# Shaping a minibinder for a PqqD family chaperone

The starting design is a 68-residue minibinder that lays a strand and two helices against a PqqD family peptide modification chaperone from an Actinomycetes bacterium. All structures and outcomes here are computed predictions, and real binding may differ.

Target: MMPFADEVVRSGFVPIPGASVVAAYLDDEAVLYDTSSRHSALLNRTSMVIWSGCDGRATVSEICARVARLFSLPSTAVEADVEAAIRRFGESGFLHGVDPAPEMVPPDS

Starting design: QSLKETRRLLIESTKNAAKLIRERAAALGLLSADSDYISVNFSEDPEGKKIMDYFARLVREFKRLEAQ

Predicted complex (target, then binder):
Amino acid sequence: MMPFADEVVRSGFVPIPGASVVAAYLDDEAVLYDTSSRHSALLNRTSMVIWSGCDGRATVSEICARVARLFSLPSTAVEADVEAAIRRFGESGFLHGVDPAPEMVPPDS
Amino acid sequence: QSLKETRRLLIESTKNAAKLIRERAAALGLLSADSDYISVNFSEDPEGKKIMDYFARLVREFKRLEAQ
């Protein structure tokens, strides 16, 4: 498993939530909990929206577009915040690393 | 009655436990208004540990029910 470096968290990266990670959504906040490591995080609305895009299917670029749309900003204006949030999720153990294939679309799962 | 109602009650209990986690973190001054992401560590707080263990049990039961 590679660490979550800046180059890893780029537009083509697909964040995959850990199999032991669950989220409970409160109105405009969320609680993440990794049942295997017992680590937890409280997410504000922005981080909650970003985490909800980390479904193992969307790329960072697609997550940025979604966040930008929800906040009525250009994607370039949210890119750093989205990348930082995803990196922090990974550093806290909530995401798996992903090795993007050079020529394939990831299988649906 | 059955599995649908049990699932619904587990979801509601899990949301309530998550609310207790947030409230305990706030009471301990672990929340920051400026932070998008707050890692919560109750290692030195027995009450927070109890709430987190309860939350973990609810989540585990929910996952078990979904696997059926």

The binder's strand pairs with the backbone of target S40 and L42, placing binder Y37 among target A41, L43, R88 and F89. The first helix covers target L26, E29 and V31, while the second rests around target Y33. Below, residues belong to the binder unless marked as the target's.

## 1. D36Q + K63Y

What happens when a loop aspartate and a second-helix lysine both lose their charge?

Prediction: The modelled interface deteriorates. D36 hydrogen-bonds to target N44 and S47, and K63 to the backbone of target A19. The mutant cannot be placed reliably, so the fate of those bonds is unknown. The starting design stays.

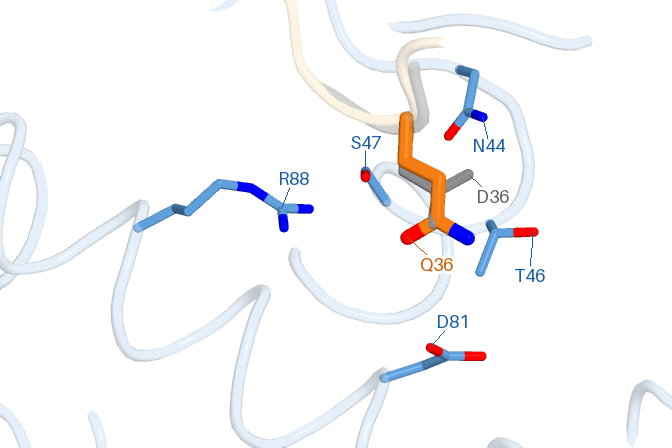
D36Q near target N44, S47 and R88, with the old side chain gray, the new one orange and target residues blue. Here and below, any dashes link polar atoms that lie close in one sampled model; some don't hold up in repeat predictions, and the text doesn't count them.

## 2. I21E + D36K

How does an acid in the first helix fare alongside a reversed loop charge?

Prediction: Predicted affinity is lower. No dependable arrangement emerges, but I21 originally touches target V31, a nonpolar neighbour that probably suits glutamate poorly. K36 may also disturb the loop's bonds. Neither mutation is kept.

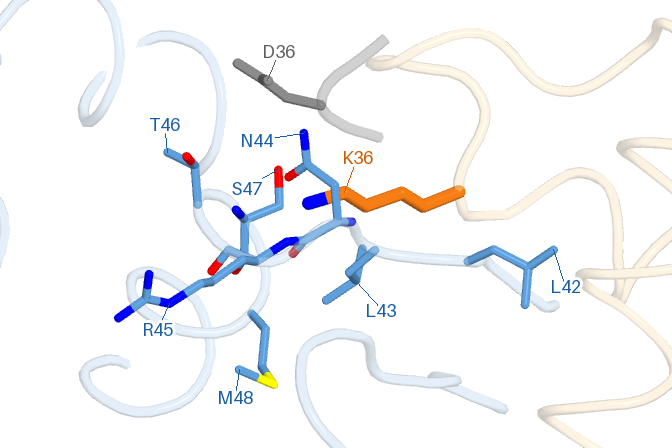
D36K, overlaid on the earlier pose, near target N44, R45 and S47.

## 3. R22H + Y37F

What follows from replacing a first-helix arginine and removing the strand tyrosine's hydroxyl?

Prediction: This is a predicted loss, with the binder's placement uncertain. Histidine, shorter and mostly neutral, probably cannot preserve R22's salt bridge to target E29. Phenylalanine cannot reproduce the hydroxyl's bond to target S92.

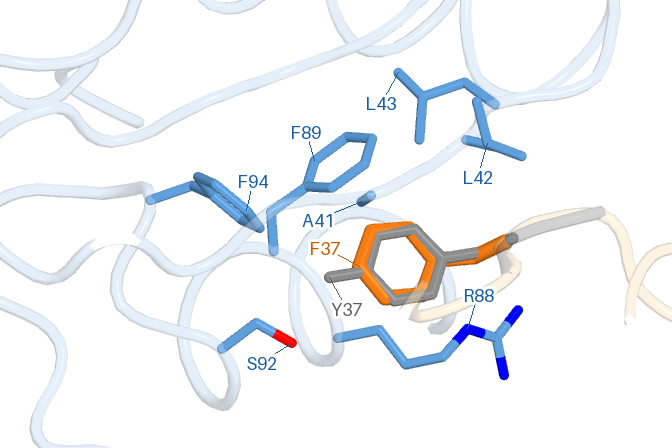
Y37F among target L43, R88, F89 and S92.

## 4. D36P + Y37I

Suppose the loop takes a proline and the strand begins with isoleucine: what changes?

Prediction: The modelled interface improves. P36 gives up aspartate's side-chain bond to target N44 but keeps the backbone bonds to target N44 and S47. I37 leaves target A41 and S92, packing against target L43, A85, R88 and F89. A stiffer loop, aliphatic packing or both may help. This becomes the best design so far.

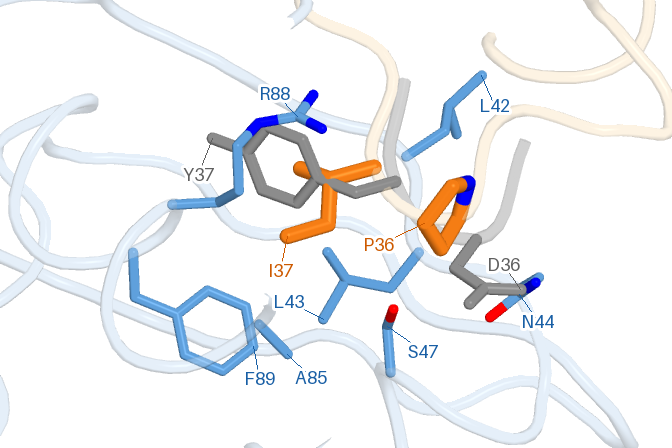
D36P + Y37I beside target L43, N44, A85, R88 and F89.

## 5. I38Y + V40L

How does the strand respond to larger side chains?

Prediction: Predicted affinity is lower, and both mutations are dropped. The backbone pairing survives, Y38 and L31 gain packing on target L42, and L40 adds target S40. These extra contacts do not explain the loss.

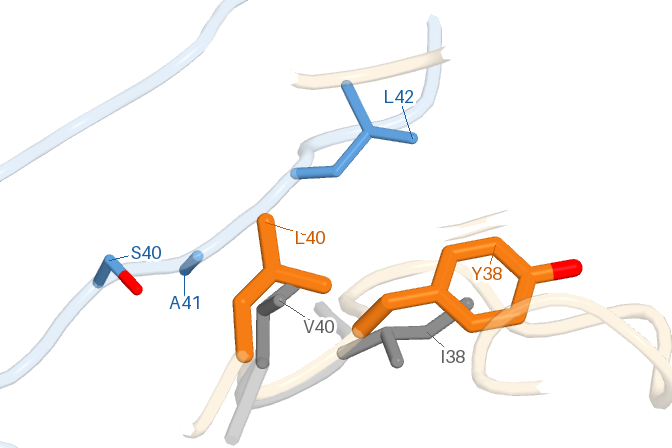
I38Y + V40L along target S40, A41 and L42.

## 6. K15V + I38M

What if the first helix gains a β-branched residue while the strand loses one?

Prediction: A large predicted loss follows, with no trustworthy placement. Beforehand, K15 rests on target L26 and I38 pairs with target L42. Side chains that branch next to the backbone generally favor strands over helices, so either mutation could unsettle the binder's fold.

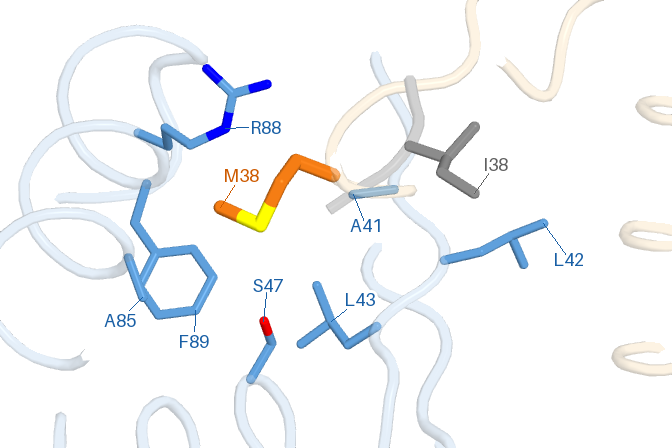
I38M near target A41, L42 and L43.

## 7. I37E + V40I + K63N

How does glutamate fare near target R88, with a larger residue at 40 and a shorter one at 63?

Prediction: The modelled interface deteriorates. E37 hydrogen-bonds to target S92 but loses target A85 and F89, and forms no salt bridge with target R88. Charge in this largely nonpolar patch is probably costly. I40 also loses target A41, while N63 only grazes target V22.

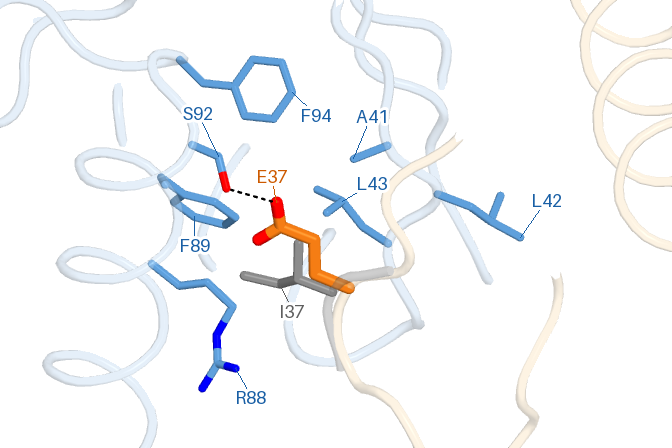
I37E among target L43, R88, F89 and S92.

## 8. P36D + S39K + V40I

What does restoring the loop aspartate do when two strand residues also grow?

Prediction: Predicted affinity is higher, and all three mutations carry forward. D36 keeps the loop's backbone bonds, K39 lightly brushes more of the target, including its H39 and S92, and I40 stays paired with target S40 despite losing a hydrogen bond there. L31 gains target L42 as A18 leaves target L26. These small shifts offer no clear cause.

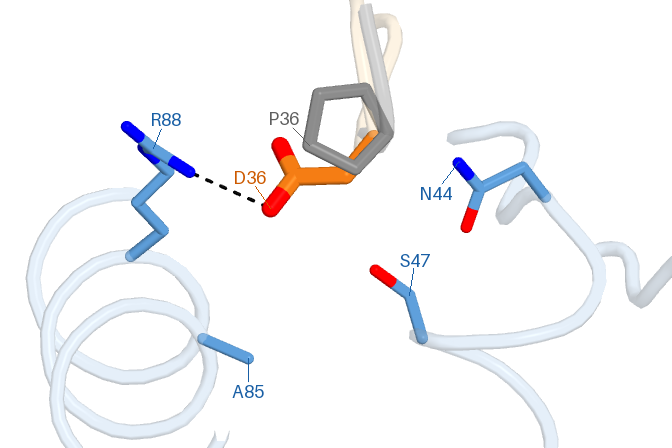
P36D beside target N44, S47, A85 and R88.

## 9. K19R + I38M

What comes of pairing methionine at 38 with a charge-preserving helix mutation?

Prediction: The modelled interface deteriorates sharply. R19 retains little of lysine's packing on target L26, although A18 regains that contact. M38 keeps its backbone bond to target L42 and adds packing there. The contacts hardly account for so large a drop; methionine may support the strand less well.

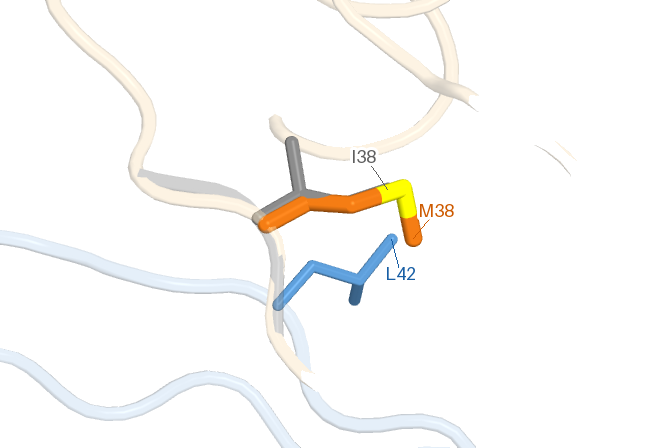
I38M beside target L42.

## 10. R22H + I38W

And what about tryptophan at 38, together with histidine at 22?

Prediction: Predicted affinity is far lower, and the binder finds no convincing position. In the best design so far, R22 forms a salt bridge with target E29 and touches target L42, the backbone partner of I38. Losing that bridge or crowding the strand could each contribute.

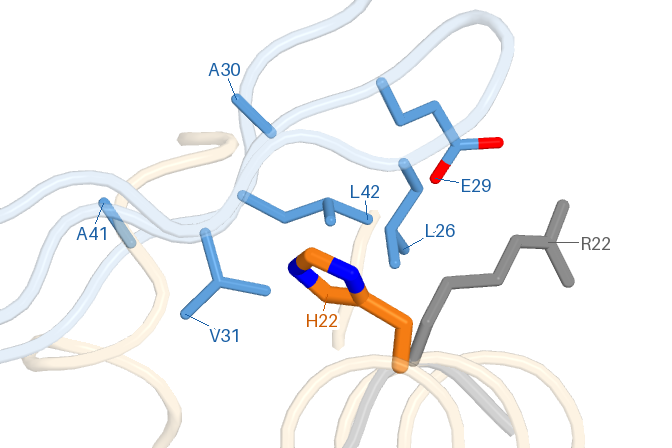
R22H, overlaid on the earlier pose, near target E29, V31 and L42.

## 11. I38V + F55L + K63L

What is the effect of trimming two hydrophobic residues and making position 63 nonpolar?

Prediction: The predicted loss is large. F55 spans target A24, V31 and Y33, whereas L55 reaches only target V31, suggesting that the ring fills space leucine cannot. V38 keeps its pairing. L63 and K15 gain packing, but A18, R22 and L31 each lose some.

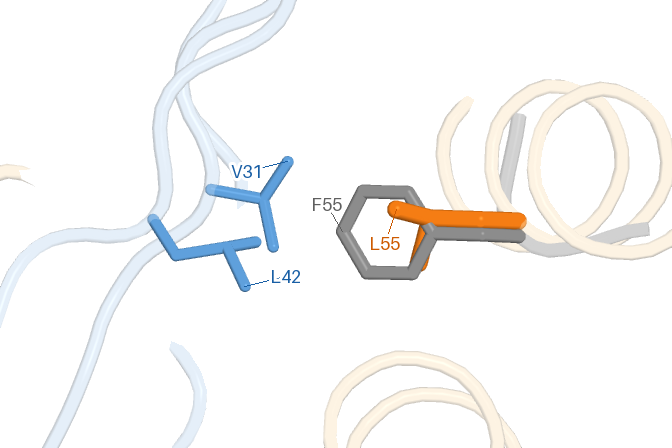
F55L near target V31 and L42, with the old binder overlaid on the new pose.

## 12. I38A + R60L

How does shrinking position 38 balance against removing a positive charge near target R38?

Prediction: The balance is a predicted loss, so neither mutation stays. L60 removes the like-charge pairing and packs against target T35, while A38 still bonds to target L42. The contacts look favorable, so the cost may lie in alanine's weaker strand preference.

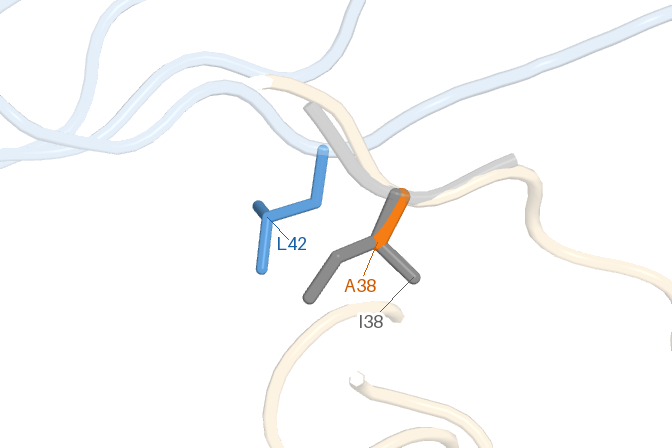
I38A beside target L42.

## 13. D36P + I37M

What happens when proline returns to the loop, now beside methionine?

Prediction: The result is a predicted gain and becomes the best design so far. P36 holds the backbone bonds and adds packing on target R88. M37 meets the same target residues as I37: A41, L43, R88, F89 and F94. I40 loses target A41. Proline's added contact or methionine's flexible fit could be responsible.

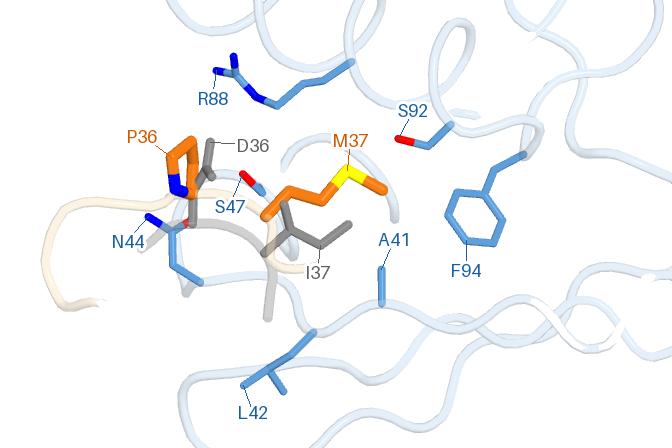
D36P + I37M near target A41, N44, R88 and F94.

## 14. M37L + I40V

Do two conservative hydrophobic mutations in the strand matter?

Prediction: Predicted affinity is lower, so M37 and I40 remain. L37 misses target F94, and although V40 picks up target A41, L31 leaves target L42. Reach across the patch around position 37 may matter, but its effect is not isolated.

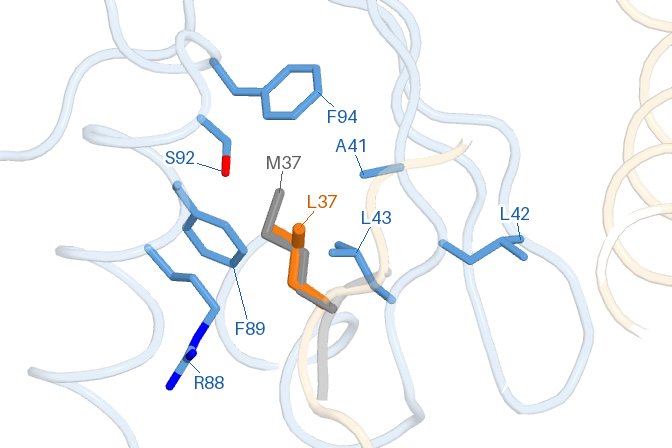
M37L among target L43, R88, F89 and F94.

## 15. E12Q + K49I

What about two helix positions that have no lasting contact with the target?

Prediction: The modelled interface improves, and both mutations are kept. Q12 still makes no regular contact, but I49 packs against target R38, plausibly meeting arginine's hydrocarbon stem without lysine's repulsion. The binder also shifts: T14 settles onto target A24, L26 and V31, while A18, R22 and L31 give up some packing.

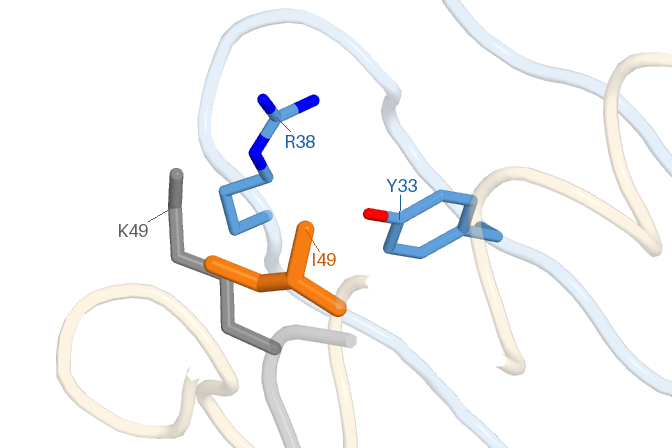
K49I near target Y33 and R38, with the old binder overlaid on the new pose.

## 16. P36D + M37E + N41D

How does the target receive three acids along the loop and strand?

Prediction: Predicted affinity is much lower. D36 and E37 add hydrogen bonds to target N44 and S92 respectively, but packing on target R88, F89 and F94 disappears. D41 loses asparagine's hold on target H39, and first-helix packing moves from T14 to A18 and I21. The new bonds apparently cannot repay these losses.

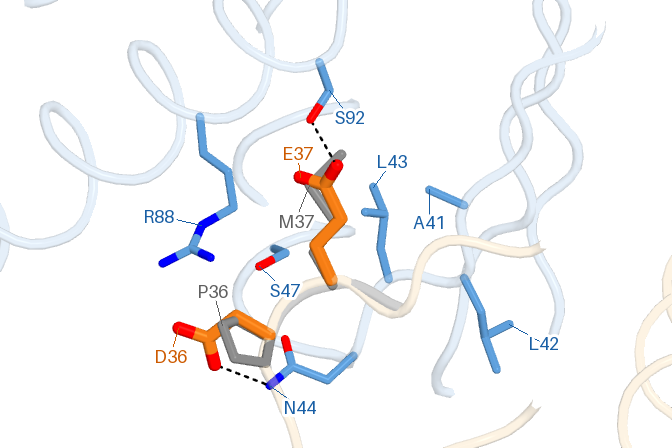
P36D + M37E near target L43, N44, R88 and S92.

## 17. I40P + N41Q

What does proline do within the strand, next to a longer amide?

Prediction: The modelled interface deteriorates greatly. P40 loses the backbone bonds to target S40, and Q41 loses target H39. P36 now pairs with target L42, suggesting a slipped strand, and T14 loses its packing. Proline lacks a backbone NH, which probably disrupts the pairing here. Neither mutation is kept.

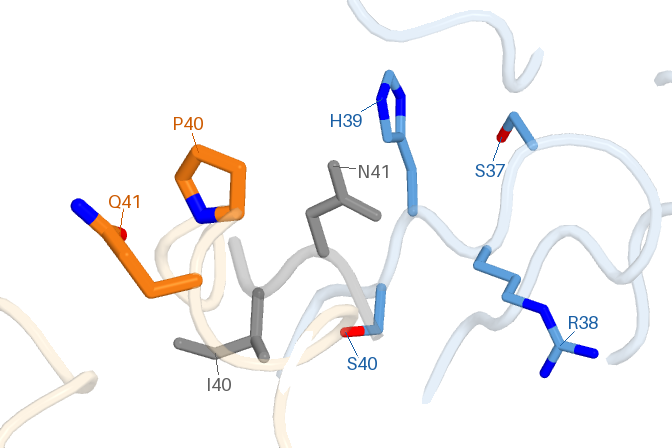
I40P + N41Q beside target R38, H39 and S40.

## The best design and what this target wants

Design 15 is the best overall, with far higher predicted affinity than the start and a confidently modelled interface. It carries E12Q + D36P + Y37M + S39K + V40I + K49I.

Final design: QSLKETRRLLIQSTKNAAKLIRERAAALGLLSADSPMIKINFSEDPEGIKIMDYFARLVREFKRLEAQ

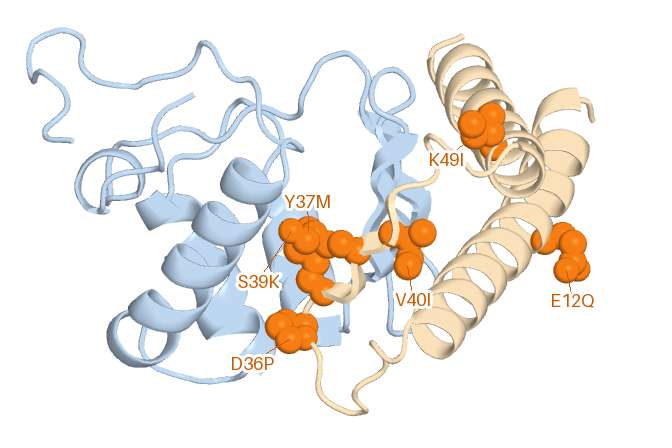
The final complex, with the target pale blue, the binder pale orange and side chains that differ from the start as orange spheres.

The predictions favor a binder whose backbone at 36, 38, 40 and 42 pairs with target N44, L42, S40 and R38. Proline suits loop position 36, though aspartate also serves. Position 37 favors a hydrophobic side chain, such as methionine, reaching target L43, F89 and F94. Isoleucine suits 38 and 40, while K39 and N41 hydrogen-bond to target S92 and H39.

On the helices, the favored arrangement has T14 and aromatic F55 covering the surface around target A24 and V31, with R22 bridging to target E29. Nonpolar I49 and acidic D53 both engage target R38.

The predictions disfavor glutamate at 37, proline at 40, histidine at 22 and loss of the ring at 55. Every design replacing I38 or N41 also shows a predicted loss. Because the mutations always come in combination, each of these single-position preferences remains an inference.